# Mutations of a minibinder against a TrpR-like protein

The target is a TrpR-like protein from Oscillospiraceae.

Target sequence: MNKKDFKNRNDDLFNAVLKLETAEEAKAFFEDLCTWTELEAISQRYQIAVSLSRGLNYNEILEQIGTSSATISRVNRSLKNGAGGYEIVLSRLADK

Starting minibinder (89 residues): SKEEIRRRLRRLAELAIEEGDDDAYDELIGVAVDVLIEAGKNGDLAEYMRRLQELARAFHEADAAGDPEERARYIRKIEDLALEALDAQ

Backbone model:
């Protein structure tokens, strides 16, 4: 399987995500899609991104979330200089 | 030991700079945080965290700008901060 085929399958997934209309639907879809460990990991990374956007430092995040400093650094790189996905979601949630 | 930590900080900084290794950068931050927390037990933790966050922000700005000299400069400053804290123990 080449990178082009992999990217095409990713686009299909993202289009499927756009069909979710409620939190209940999103939970059901992601619980079917992910193992427990996969879902826990992505939920944790999102929680880290939220904490960073609120201005918490590395030590404060370590105290609240059972994660590693390297993981926090990786999420921070994505938040500051990634694809912009965290910012899109976080700004829309702040709009209420 | 302190000498092992110094060698690890230097190696991670070198990998992050010479290879552009983002995983090495993340590990450098990890080691730095651990050293700063230990040193911060003497009452300087908030200031250590402020200094680290400031350097990390500058790193992200340099990295986004595609400026390898500034990117490397801030990686070295992160290493130096960790070494300063290590020597304070």
């Amino acid at each position: 399987m080449n990178k082009k085929d992999f990217k095409n399958r990713n686009d299909d997934l993202f289009n499927a995500v756009l069909k979710l209309e409620t939190a209940e639907e999103a939970k059901a879809f992601f619980e079917d899609l992910c193992t427990w460990t996969e879902l826990e990991a992505i939920s944790q990374r999102y929680q880290i991104a939220v904490s960073l956007s609120r201005g918490l430092n590395y030590n404060e995040i370590l105290e609240q979330i059972g994660t590693s400093s390297a993981t926090i650094s990786r999420v921070n790189r994505s938040l500051k200089n990634g694809a912009g996905g965290y910012e899109i979601v976080l700004s829309r949630l702040a709009d209420k | 030991s302190k000498e092992e930590i110094r060698r690890r900080l230097r190696r991670l900084a070198e990998l992050a700079i010479e290879e552009g290794d983002d995983d090495a950068y993340d590990e450098l931050i990890g080691v730095a945080v651990d050293v700063l927390i230990e040193a911060g037990k003497n009452g300087d933790l908030a200031e250590y965290m402020r200094r680290l966050q400031e350097l990390a922000r500058a790193f992200h700005e340099a990295d986004a700008a595609g400026d390898p000299e500034e990117r490397a400069r801030y990686i070295r400053k992160i290493e130096d901060l960790a070494l300063e804290a290590l020597d304070a123990q």

All structures and binding effects described here are computed predictions, not experimental measurements.

## Contacts with target Arg77 and Tyr58

Binding is evaluated for Asp22 to Phe, in binder helix 2, which is predicted neither to help nor to hurt. Aspartate lies against target Arg77 and forms a salt bridge with it, whereas phenylalanine keeps only the packing. An aromatic ring beside arginine may compensate for the lost charge pair. The starting design remains the baseline.

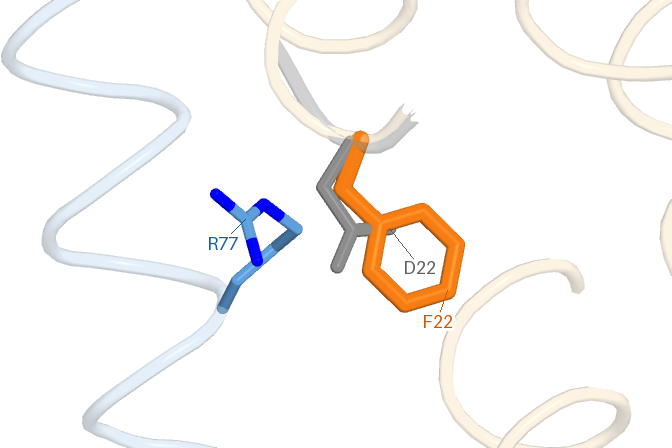
Binder Asp22 to Phe beside target Arg77, with the old side chain in gray, the new one in orange and the target in blue. Here and below, any dashes link polar atoms that lie close in one sampled model; a bond that most other predictions lack is treated as absent in the text.

Provided Ala56 to Ile is present in binder helix 3, the hold on the target is expected to tighten. Alanine hardly reaches target Tyr58, while isoleucine rests against it, probably burying more nonpolar surface. This mutant becomes the baseline.

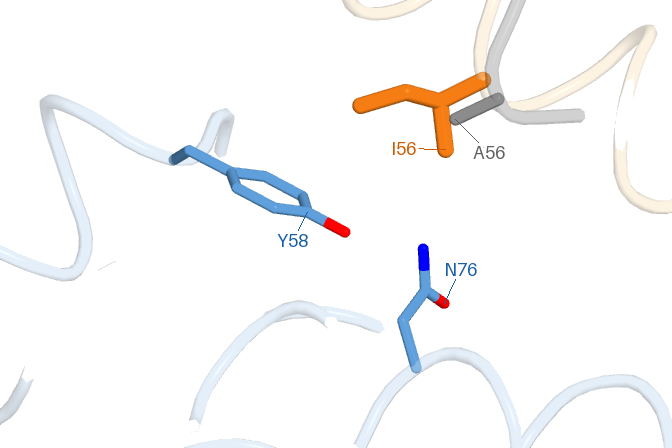
Binder Ala56 to Ile, with target Tyr58 and Asn76.

## Along binder helices 2 and 3

Our model suggests that combining Ile37 to Gln, Leu45 to Glu and His60 to Glu greatly hinders recognition. Gln37 only grazes target Asn59 and Leu62, where isoleucine sat against Asn59, and position 45 stays marginal. Glu60 hydrogen-bonds to target Asn76 and still touches Lys80, but loses Arg77. Binder Val33 and Met49 also lose target Tyr58 and Asn57, respectively. Reduced packing may explain the decline, and the baseline is kept.

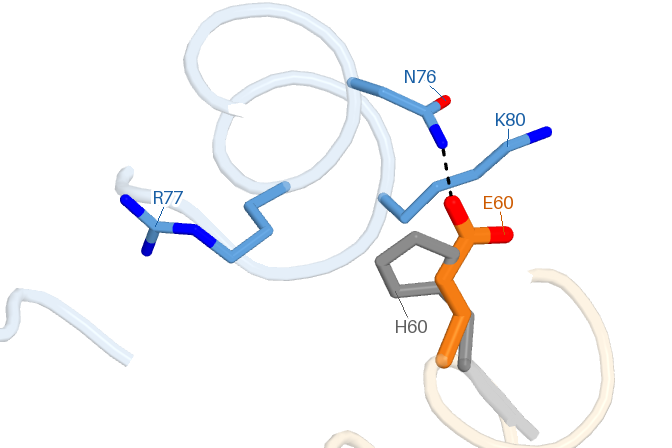
Binder His60 to Glu, with target Asn76, Arg77 and Lys80.

The interface after Tyr25 to Asn, Leu52 to Met and Asp63 to Glu is predicted to be more stable. Position 25 gives up its contact with target Arg77, position 52 still makes no lasting contact, and position 63 still only brushes target Asn81.

The gains lie elsewhere. Binder Asp23 forms a salt bridge with target Arg77, binder Asp34 hydrogen-bonds to target Ser69, and binder His60 gains a backbone hydrogen bond with target Asn81, although binder Asp26 loses target Ala70. The benefit therefore seems indirect and cannot be assigned to one mutation. All three enter the baseline.

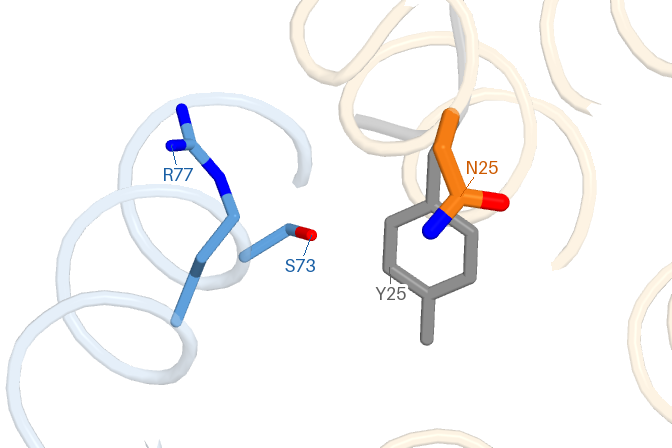
Binder Tyr25 to Asn, with target Ser73 and Arg77.

Binding is next evaluated for Ile37 to Val, Leu45 to Pro and Glu63 to Met, which together are predicted to hurt it. Val37 still meets target Asn59, Pro45 loses leucine's faint contact with it, and Met63 remains peripheral. Binder Ala64 gains a backbone hydrogen bond with target Asn81. These shifts explain little, though proline could disturb helix 3. The mutant is set aside.

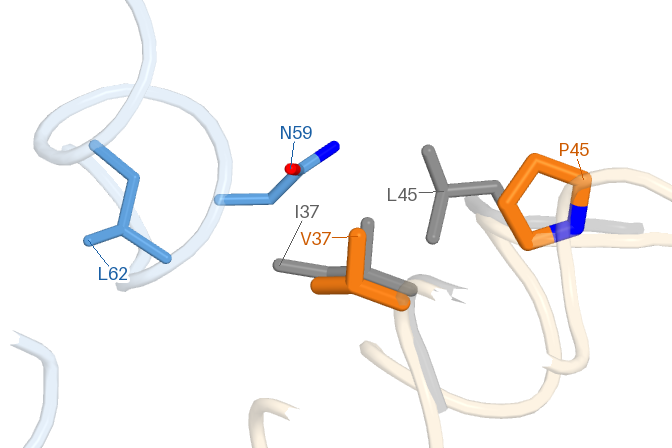
Binder Ile37 to Val and Leu45 to Pro, with target Asn59 and Leu62.

With Ile29 to Thr, Asp34 to Gln and His60 to Asn present, the binder's hold is expected to loosen sharply. Thr29 retains target Ser73 but loses Tyr58, while Gln34 preserves the hydrogen bond to target Ser69. Asn60 loses target Arg77 and keeps only the backbone bond of its hydrogen bonds with Asn81. Binder Glu63 gains a bond to target Asn81, but binder Asp23 loses its salt bridge. Weaker packing around the tyrosine is one possible cause, and the baseline stands.

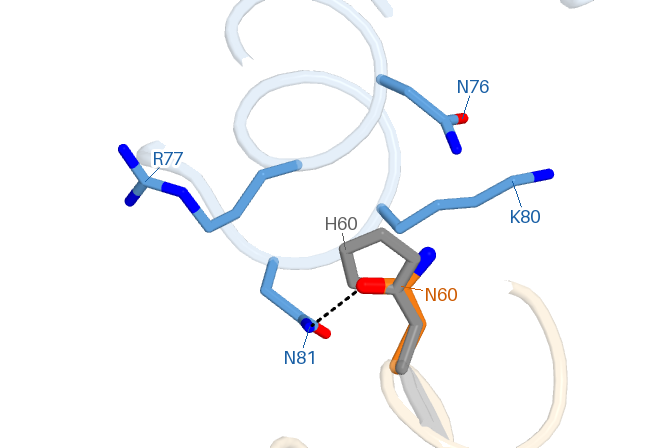
Binder His60 to Asn, with target Asn76, Arg77, Lys80 and Asn81.

Our model suggests that Asp34 to Asn, Leu45 to Glu and Glu63 to Lys together severely hinder recognition. The mutant cannot be placed reliably on the target, so its contacts are unknown. Of the replaced residues, only Asp34 makes a definite contact, its hydrogen bond to target Ser69, but that does not establish the cause. None is retained.

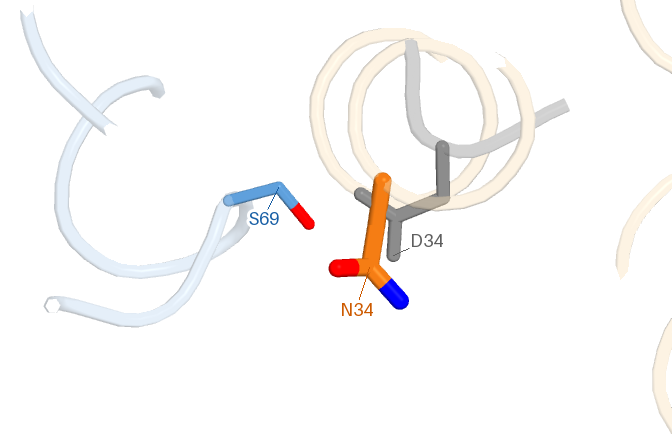
Binder Asp34 to Asn, with target Ser69.

## The target helix from Ser69 to Asn81

The interface after His60 to Asp is predicted to be about as stable as before. Aspartate loses target Arg77 and one hydrogen bond with Asn81, keeps Lys80 and the backbone bond with Asn81, and gains a hydrogen bond to Asn76. The exchange appears even, so losing this Arg77 contact is unlikely by itself to explain the earlier declines. His60 stays in the baseline.

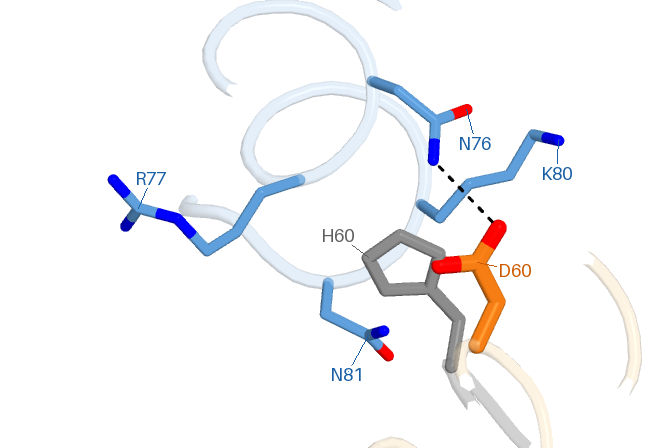
Binder His60 to Asp, with target Asn76, Arg77, Lys80 and Asn81.

Evaluated alone, Asp22 to Tyr is predicted to hurt binding. Like phenylalanine, tyrosine lies against target Arg77 without a salt bridge. Here, however, binder Asp23 also loses its bridge to that arginine, and binder His60 loses a hydrogen bond with target Asn81. These secondary losses may explain the difference, though the two aromatics are tested on different baselines. Asp22 is kept.

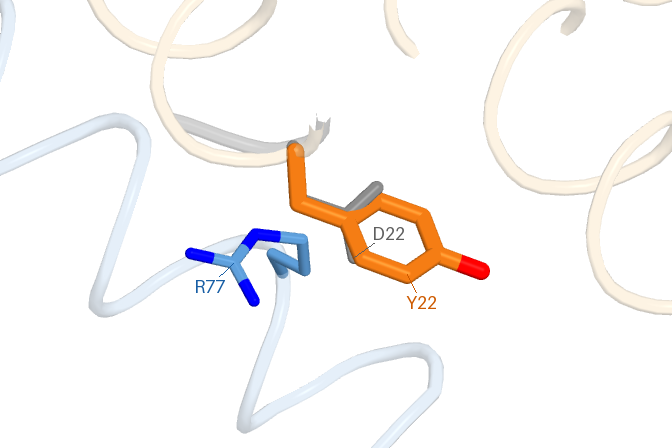
Binder Asp22 to Tyr, with target Arg77.

If Asp34 to Ser is introduced in helix 2, the binder's hold is expected to loosen. The shorter serine scarcely reaches target Ser69, and the hydrogen bond disappears. A new salt bridge between binder Asp23 and target Arg74 apparently does not compensate. The baseline keeps Asp34.

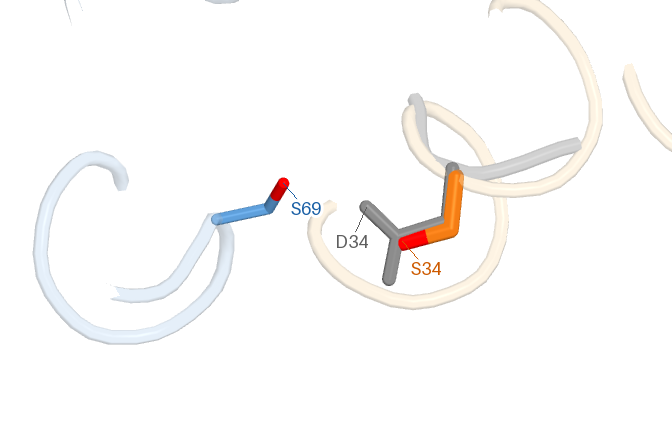
Binder Asp34 to Ser, with target Ser69.

Our model suggests that Asp26 to Thr, Asp34 to His and Ile56 to Tyr jointly impair recognition to a large degree. No dependable bound arrangement emerges. In the baseline, Asp26 hydrogen-bonds to target Ser73, lies against Arg74 and pairs with Arg77. Threonine lacks the charge for that pairing, while the new rings could crowd target Ser69 and Tyr58. The effects cannot be separated, and the mutant is dropped.

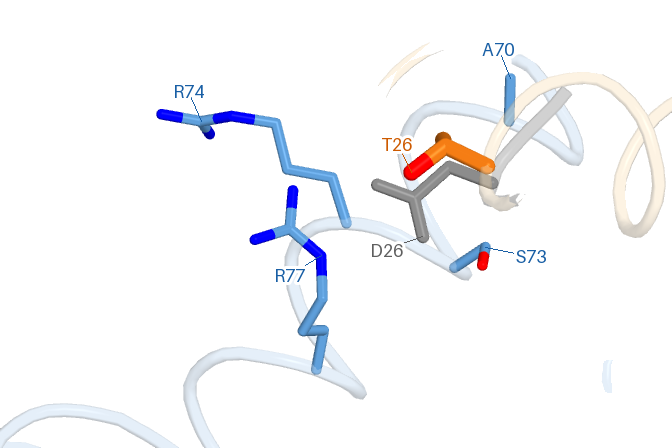
Binder Asp26 to Thr, overlaid on the baseline's pose, with target Ala70, Ser73, Arg74 and Arg77.

## The patch around target Tyr58 and Asn59

The interface after Ile37 to Met is predicted to be less stable. Both side chains contact target Asn59, but binder Met49 now loses target Asn57, a loop residue. Flexible methionine may support this patch less well than branched isoleucine, which remains in the baseline.

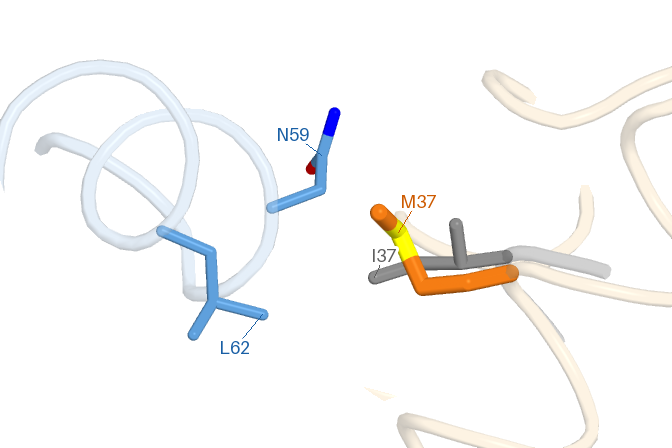
Binder Ile37 to Met, with target Asn59 and Leu62.

Binding is evaluated for Asp22 to Asn, Val33 to Ile and Glu63 to Lys, a combination predicted to hurt it. Asn22 touches target Arg77 without the salt bridge, Ile33 keeps valine's contacts with target Tyr58 and Ser69, and Lys63 only skims target Asn81. Reduced negative charge facing a basic helix may contribute, although phenylalanine at position 22 is tolerated in the starting design. The baseline is unchanged.

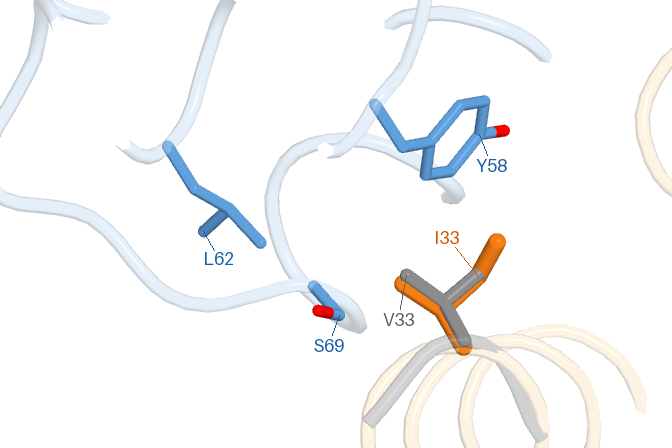
Binder Val33 to Ile, with target Tyr58, Leu62 and Ser69.

## Edges and center of the interface

Provided His60 to Asp, Ala64 to His and Leu81 to Phe are all present, the binder's grip is expected to stay much the same. Asp60 makes the same exchange as it does alone. His64 hydrogen-bonds to target Asn81, which alanine only brushes, and binder position 81, in helix 4, has no lasting target contact either way. The added bonds bring no evident net gain, and the mutations are not adopted.

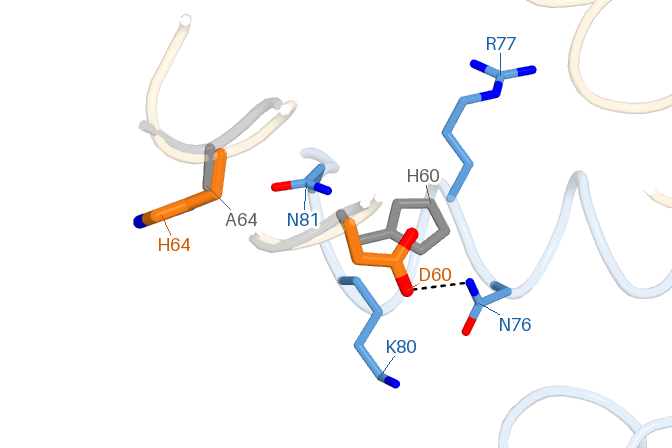
Binder His60 to Asp and Ala64 to His, with target Asn76, Arg77, Lys80 and Asn81.

Our model suggests that Asp23 to Arg, Asp26 to Leu and Gly30 to His together strongly hinder recognition. The mutant's position on the target is uncertain. Two acidic partners of target Arg77 are removed, one for a potentially repulsive positive charge, and histidine adds bulk where glycine lies close to target Ser69 and Ala70. Any of these could matter, and the baseline is retained.

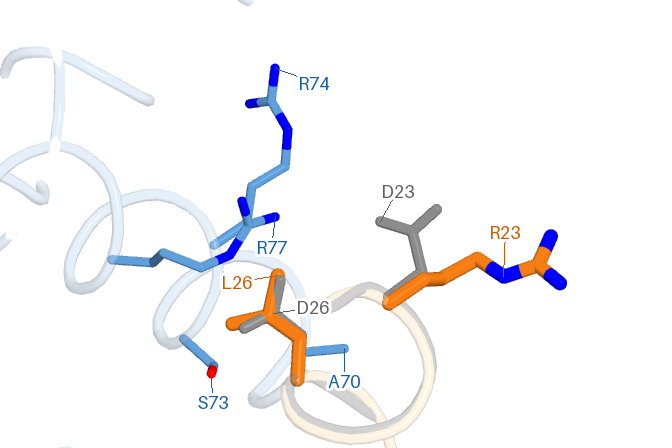
Binder Asp26 to Leu and Asp23 to Arg, overlaid on the baseline's pose, with target Ala70, Ser73, Arg74 and Arg77.

The interface after Leu45 to Val, in helix 3, is predicted to be roughly as stable as before. Valine sits against target Asn59, which leucine only grazes, but this extra contact appears to add little. Leu45 stays.

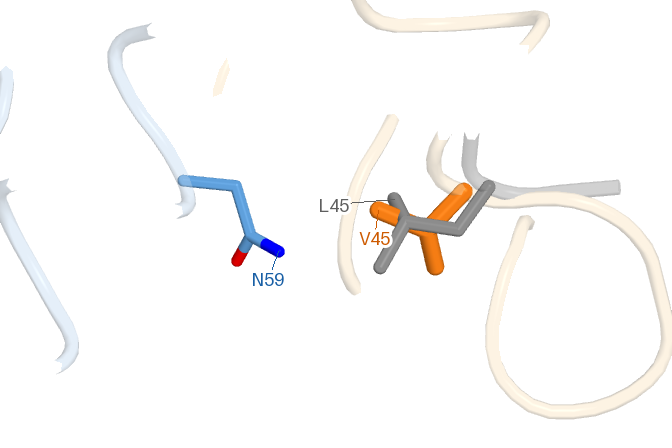
Binder Leu45 to Val, with target Asn59.

Binding is evaluated for Asp26 to Glu, Leu45 to Met and Ile56 to Phe, which together are predicted to hurt it greatly. The complex is too uncertain for contacts to be assigned. Glutamate keeps the charge but may be too long for aspartate's bonds to target Ser73 and Arg77, and phenylalanine may fit poorly beside target Tyr58. Neither idea is tested alone, and the baseline stands.

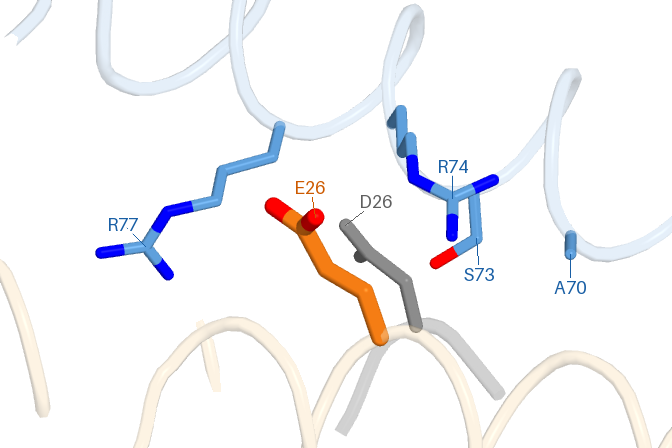
Binder Asp26 to Glu, with target Ala70, Ser73, Arg74 and Arg77.

## What the predictions favor

The best design carries Ala56 to Ile, Tyr25 to Asn, Leu52 to Met and Asp63 to Glu. It is predicted to bind far better than the starting design, with a confidently modelled interface.

Final sequence: SKEEIRRRLRRLAELAIEEGDDDANDELIGVAVDVLIEAGKNGDLAEYMRRMQELIRAFHEAEAAGDPEERARYIRKIEDLALEALDAQ

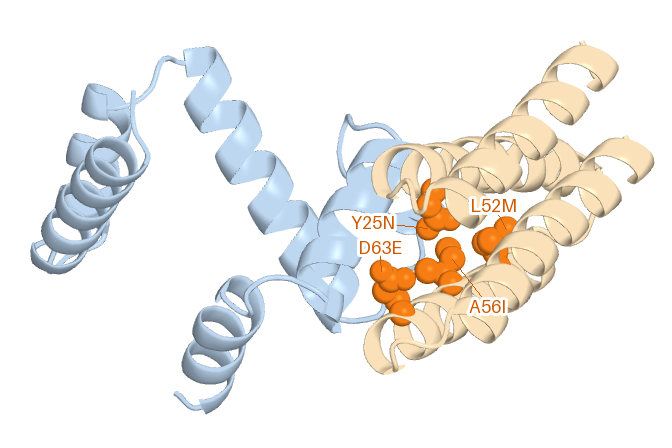
The final complex, with the target in pale blue, the binder in pale orange and side chains that differ from the start as orange spheres.

The predictions favor aliphatic binder side chains around target Tyr58, supplied by Ile29, Val33 and Ile56, of which only Ile56 is tested alone. Next to them, binder Ile37, Met49 and Gln53 cover the patch formed by target Asn57 and Asn59.

Along the target's basic helix, they favor short acidic residues. Binder Asp22, Asp23 and Asp26 pair with target Arg77, while binder Asp26 and Asp34 hydrogen-bond to target Ser73 and Ser69, respectively. Binder position 60 accepts histidine or aspartate near target Lys80 and Asn81, and position 45 accepts leucine or valine.

The predictions disfavor tyrosine at binder position 22, serine at 34 and methionine at 37. Replacing Asp26, or placing an aromatic ring at position 56, also looks risky, although that evidence comes only from combined mutations.